Interface edits in a minibinder against a bacterial metallophosphoesterase

The binder covers a surface of a bacterial metallophosphoesterase that is built largely from loops, with some helix and strand, and mixes aromatic and aliphatic side chains with charged groups and exposed backbone.

Target sequence: MRYVIIADIHANLPALQAVLEDTKAQRCTHIACLGDVVGYYFHPKECVDIIRKMGIPCLKGNHDEYCSSNGPLDGFATRAAGYVQWTRDQLTEEDKAWLRGLPYFMTLTGFTIVHATLNRPERWCYVFDKLAAAEHFEHQTTPVCFFGHTHVPMAFVRDSMVRGGTYSNLRVKAGRKYLVNVGSVGQPRDNNPKASYAVYDLGAATIELRRVDYPKPDPGGPGGTNVPVPVQGPPGGPPPFLSRAKDIE

The helical, 66-residue starting binder: SLEEDLREWVKQDPPKEERENLRRAARYLAASIGGSSSEAIAESLRSQGFDPPVIKFFEILIKILT

Predicted complex (target, then binder):
Amino acid sequence: MRYVIIADIHANLPALQAVLEDTKAQRCTHIACLGDVVGYYFHPKECVDIIRKMGIPCLKGNHDEYCSSNGPLDGFATRAAGYVQWTRDQLTEEDKAWLRGLPYFMTLTGFTIVHATLNRPERWCYVFDKLAAAEHFEHQTTPVCFFGHTHVPMAFVRDSMVRGGTYSNLRVKAGRKYLVNVGSVGQPRDNNPKASYAVYDLGAATIELRRVDYPKPDPGGPGGTNVPVPVQGPPGGPPPFLSRAKDIE
Amino acid sequence: SLEEDLREWVKQDPPKEERENLRRAARYLAASIGGSSSEAIAESLRSQGFDPPVIKFFEILIKILT
């Protein structure tokens, strides 16, 4: 079995399409999505349609929760409230019901997936370091767990102690636990604008990080340059990291 | 630049509760490194096996949030 693990798509349709095309060349047998299908970028409906129609395991991320809610946004800064509300307006009630119904974590064949951490997964806590990873490992029952949320690909390994680092290839060794961040499809934050995803080969016991070029995301989506980050008057502008997403070689 | 993108993200995007989670995560990161100067952070992360792009991300994140 060769599992593709994607996360943090964030409505970046060109990035999602490029990743899915790349996965065809990787002889992958399965795909799982760690959540944040929507949020930030310009094609939320299209990304939901693609992932939902694939019928793959899919988790809820924090932006999936924000964008499928009808609740108040007074806890958000003006720009963030703007693109969350715009995203809500692009989604049908059926889309929102699907996003709301997504689980926080899943145990698959021999590994676990979660959006943020297994330590109170609904709280969206960030795992950047070995202390936070140690708290996560107290709840991990499988040898391998994939996570996202930080948009920075890195791995933590526990045997007698917890170590962390970046990776491009990992070998899964018996007697150890692995917590592996797959990075972001749509909004990388590690100073590399290429879309990020991982391939887990269960037979070979290997994890490979992949980085994929993709076409510049269309900030207009349906509506061109009128992407509804806050209308004229409120503080506006594109979501963070958009300029880097546009830097495609 | 990465620093500009991170400042915008931290300032504009997470709701209040997630901003607090993010500040806590930055404090954990700083504590796990055992230093606060940019040079000490980079050296510690390099010795652990982090690549330069991720080291840069962490340097900026700690700078902004601590």

All structures and effects on binding described here are predicted by computation, not measured. Each candidate is made from the best design so far, the incumbent, and compared with it. Edited residues are always the binder's.

Candidate 1. With proline in place of Leu29 and methionine in place of Phe57, the modelled interface deteriorates, and the incumbent stays. Phe57 lies against target Phe128, Val152 and Arg189, whereas methionine keeps only Val152. Pro29 mostly loses the leucine's contact with target Asp129. Losing a broad ring and placing proline within helix 2 are both plausible costs, and they cannot be separated here.

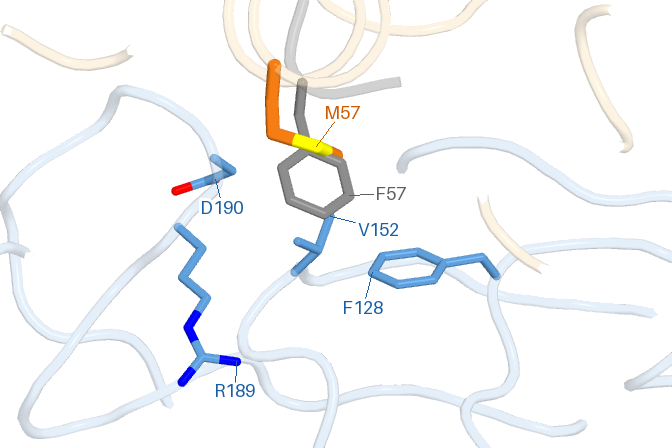
Methionine in place of Phe57 near target Phe128, Val152 and Arg189, with the old side chain gray, the new one orange and target residues blue. Only one of the repeated predictions is pictured each time, with dashes for its possible hydrogen bonds; a bond that most other predictions lack is treated as absent in the text.

Candidate 2. Histidine in place of both Tyr28 and Gln48, with tyrosine in place of Val54, comes out far behind in the prediction. Tyr54 keeps the valine's contacts, reaches target Pro153 and hydrogen-bonds to target Asp190. However, binder Asp51 loses its backbone hydrogen bond to target Thr166, suggesting that the larger ring displaces the neighbouring binder loop. His28 also lacks the tyrosine's bond to target Glu135.

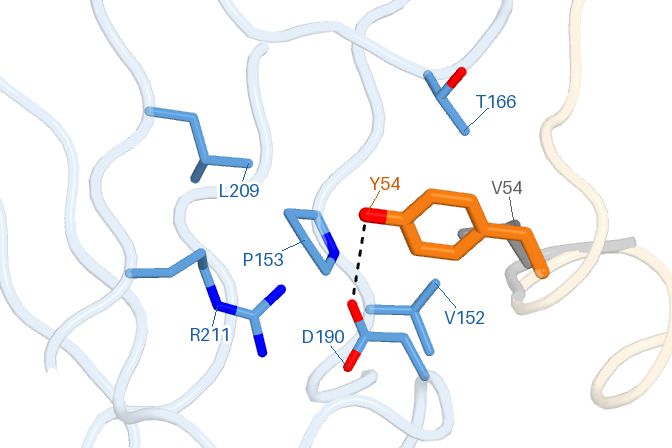
Tyrosine in place of Val54, with target Val152, Pro153, Thr166 and Asp190.

Candidate 3. Glutamate in place of Gln48 and aspartate in place of Pro53 improve the modelled interface, and both are carried forward. Pro53 only grazes target Asp190 and Asn191, while aspartate settles against both. Glu48 makes no lasting contact, so a better fit to this polar loop at position 53 is the likelier, though unproven, explanation. The gain comes despite binder Tyr28 losing target Ala132 and Glu135.

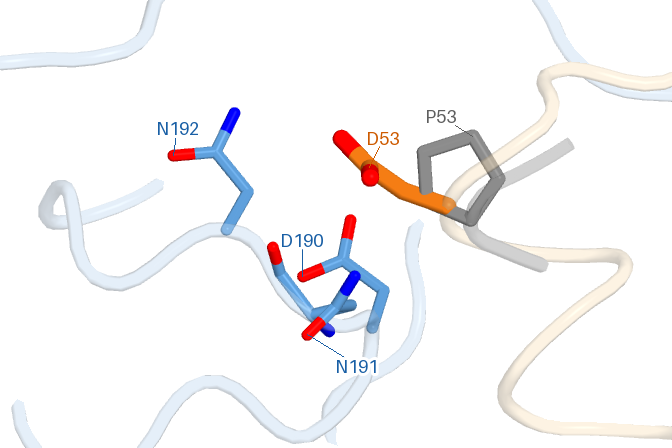
Aspartate in place of Pro53, beside target Asp190, Asn191 and Asn192.

Candidate 4. Tyrosine in place of Glu8 and phenylalanine in place of Glu18 put the design far behind in the prediction. It has no reliable placement on the target. In the incumbent, Glu8 forms a salt bridge with target Arg79, and Glu18 hydrogen-bonds to target Asn62 and Tyr66. Aromatic rings cannot reproduce this carboxylate chemistry, so either edit could be responsible.

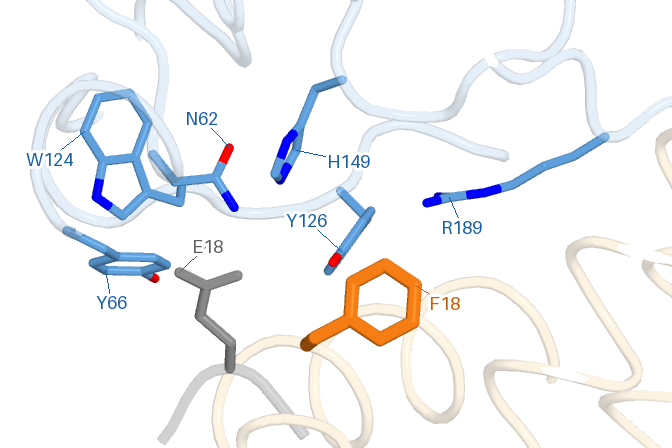
Phenylalanine in place of Glu18, overlaid on the incumbent's pose near target Asn62, Tyr66 and Trp124.

Candidate 5. The modelled interface improves with tyrosine in place of Leu2, making this the incumbent. Near the start of helix 1, leucine touches only target Asn191. Tyrosine also reaches target Arg189, Asp190 and Phe241, and hydrogen-bonds to the Arg189 backbone. A broad ring with a polar tip seems well suited to this mixture of aromatic surface and exposed backbone.

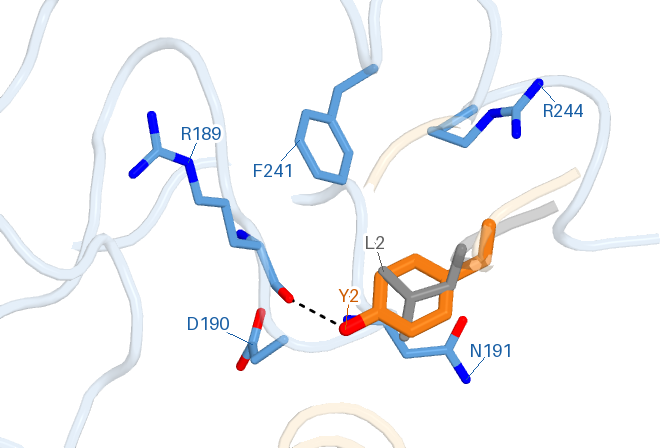
Tyrosine in place of Leu2, among target Arg189, Asp190, Asn191 and Phe241.

Candidate 6. Glutamate in place of Asp5 leaves the prediction about level and is not kept. Both acids rest against target Phe241 and bond to its backbone. The longer one also touches target Arg244 and hydrogen-bonds to target Ser243, but these additions bring no evident benefit.

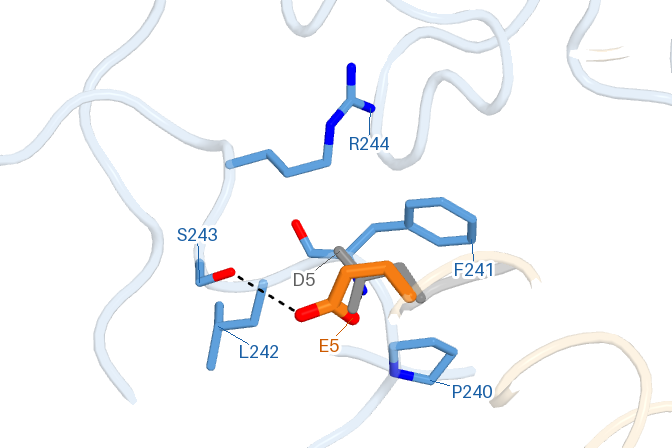
Glutamate in place of Asp5, with target Phe241, Ser243 and Arg244.

Candidate 7. With tryptophan in place of Ser1, tyrosine in place of Glu8 and serine in place of Val54, the modelled interface deteriorates sharply. The binder's position becomes uncertain. Ser1 has no stable contact to lose, but the edits remove Glu8's charge opposite target Arg79 and Val54's nonpolar bulk against target Val152, Met154 and Thr166. Either loss may matter, as may the added tryptophan.

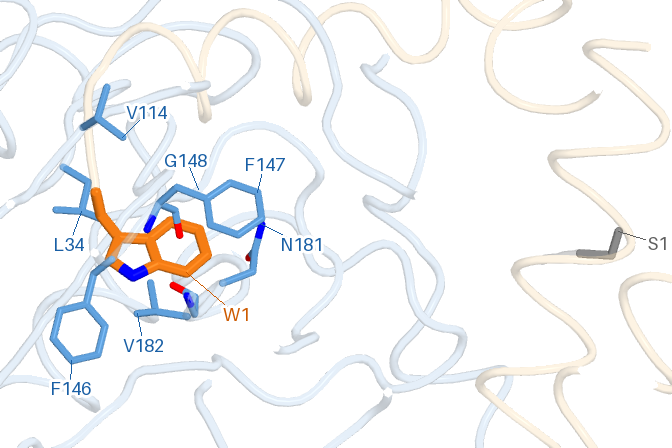
Tryptophan in place of Ser1, overlaid on the incumbent's pose, with target Leu34, Phe146, Phe147 and Val180.

Candidate 8. Asparagine in place of both Lys11 and Asp51 makes little difference to the prediction, so the incumbent stands. Asn11 just brushes target Ala77. Asn51 preserves the aspartate's packing and backbone hydrogen bond with target Thr166, suggesting that this contact needs no negative charge.

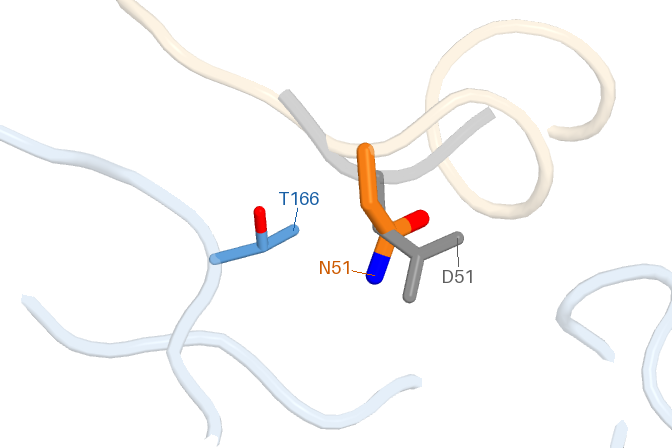
Asparagine in place of Asp51, next to target Thr166.

Candidate 9. Arginine in place of Asp5, together with proline in place of Asp53, falls far behind in the prediction. Arg5 trades the bond to target Phe241's backbone for a salt bridge and hydrogen bond with target Asp247, and the binder shifts. Pro53 gives up target Asn191 and Asn192. The arginine may draw helix 1 out of position, although the return to proline could also contribute.

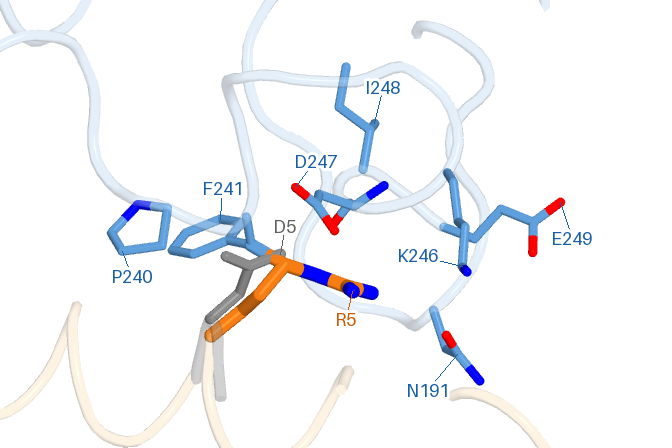
Arginine in place of Asp5, with target Pro240, Phe241 and Asp247.

Candidate 10. The modelled interface deteriorates greatly with tyrosine in place of Leu6 and isoleucine in place of Phe57. No dependable arrangement of the complex emerges. In the incumbent, Leu6 meets target Phe241, and Phe57 spans target Phe128, Val152 and Arg189. Both replacements of Phe57 accompany setbacks, which suggests that its ring matters, though neither is tested alone.

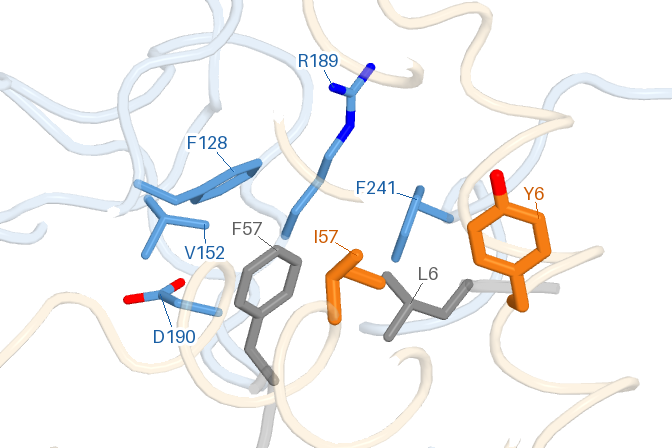
Isoleucine in place of Phe57 and tyrosine in place of Leu6, overlaid on the incumbent's pose near target Phe128, Val152 and Phe241.

Candidate 11. Leucine in place of Ser32 comes out behind in the prediction. The serine, in helix 2, has no persistent target contact, and leucine merely skims target Lys130. Elsewhere, the losses include binder Glu18's hydrogen bond to target Tyr126. The added hydrophobic bulk apparently finds little to cover, but the local contacts do not explain the decline.

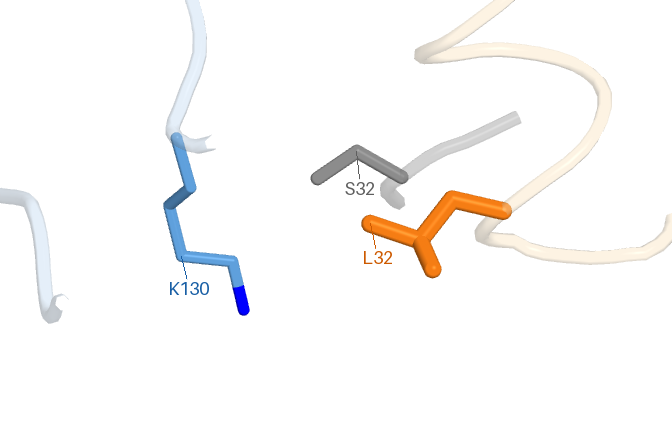
Leucine in place of Ser32, near target Lys130.

Candidate 12. Arginine in place of both Tyr2 and Glu18, with proline in place of Asp51, makes the modelled interface deteriorate severely. The binder cannot be placed with confidence. The edits remove the ring lying against target Arg189 and Phe241, reverse the charge facing target Asn62 and Tyr66, and constrain the backbone that bonds to target Thr166. Any of these could account for the result.

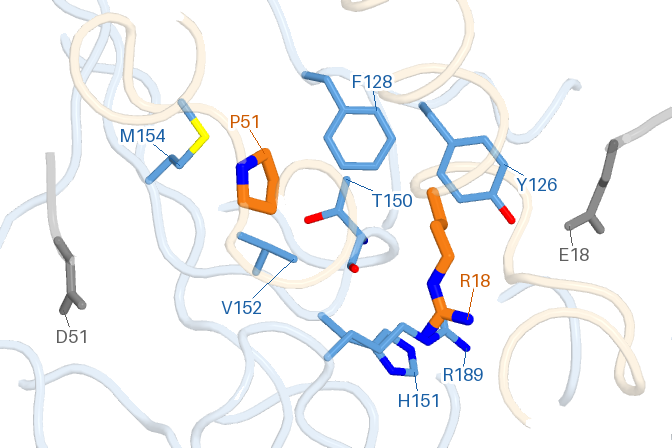
Arginine in place of Glu18 and proline in place of Asp51, overlaid on the incumbent's pose with target Tyr126, Phe128, Val152 and Met154.

Candidate 13. With serine in place of Pro15, valine in place of Ala26 and asparagine in place of Asp51, the design comes out ahead in the prediction, and all three edits are kept. Ser15 retains target Phe76 but leaves target Tyr66. Position 26 still has no regular target contact, and Asn51 holds target Thr166 as before. Binder Gln12 gains contact with target Ala77 and a hydrogen bond to target Arg79's backbone. Serine may let the loop after helix 1 resettle, but no edit can be credited alone.

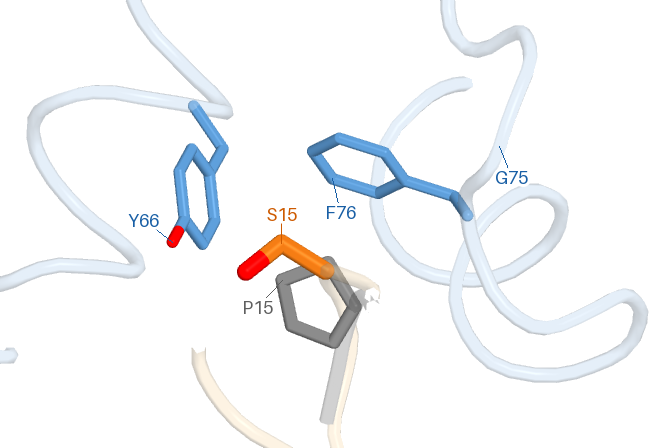
Serine in place of Pro15, beside target Tyr66, Gly75 and Phe76.

Candidate 14. Valine in place of Arg19, asparagine in place of Phe50 and leucine in place of Asn51 leave the design far behind in the prediction. Its bound position is unresolved. In the incumbent, Arg19 bonds to target Gly75's backbone, Phe50 covers target Met154, Gly164 and Gly165, and Asn51 meets target Thr166. Valine cannot make the arginine's bond, and asparagine probably covers the glycine-rich strand less well than a flat ring.

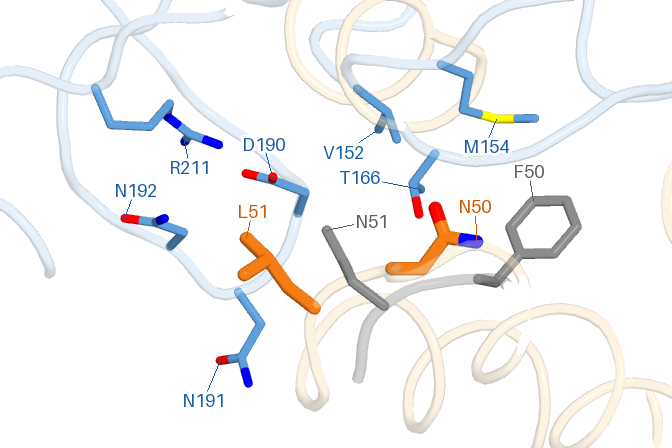
Asparagine in place of Phe50 and leucine in place of Asn51, overlaid on the incumbent's pose near target Val152, Met154 and Thr166.

Candidate 15. With isoleucine in place of Ala25, the modelled interface deteriorates steeply. No trustworthy placement remains. Alanine's methyl group sits directly against target Phe128, so the larger, branched side chain probably has no room between helix 2 and that ring.

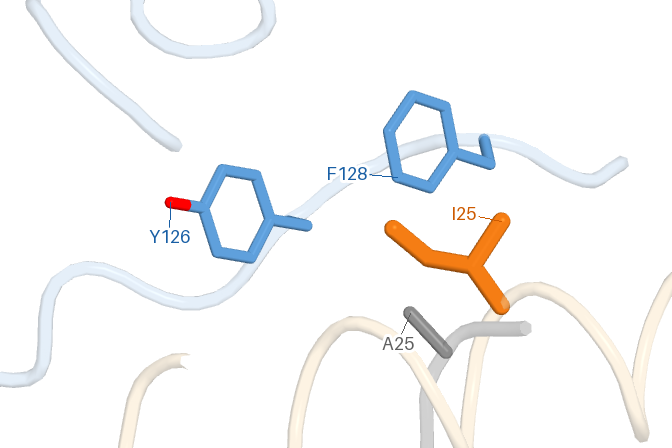
Isoleucine in place of Ala25, overlaid on the incumbent's pose beside target Tyr126 and Phe128.

The best design overall is candidate 13, which has a confidently modelled interface and is far ahead of the start in the prediction. It carries forward Tyr2, Ser15, Val26, Glu48, Asn51 and Asp53.

Final sequence: SYEEDLREWVKQDPSKEERENLRRAVRYLAASIGGSSSEAIAESLRSEGFNPDVIKFFEILIKILT

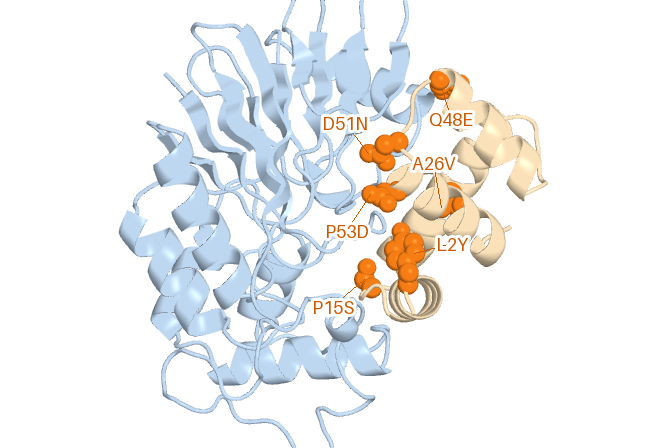
The final complex, with the target pale blue, the binder pale orange and side chains that differ from the start as orange spheres.

The predictions favor a closely fitted hydrophobic centre. Binder Leu22, Ala25, Phe57, Phe58 and Leu61 surround target Phe128, while binder Phe50 and Val54 cover the area around target Met154. Single edits support keeping position 25 small and placing tyrosine at position 2. Combined edits suggest, less firmly, aromatic rings at 50 and 57 and a compact nonpolar residue at 54.

Around that centre, the predictions favor glutamate at 8 for target Arg79, glutamate at 18 for target Asn62 and Tyr66, and aspartate at 53 beside target Asn191. Either acid serves at 5, and aspartate or asparagine at 51. They disfavor isoleucine at 25, leucine at 32, and combinations that introduce proline at 29, 51 or 53 or replace the acids at 5, 8 or 18 with aromatic or positive side chains.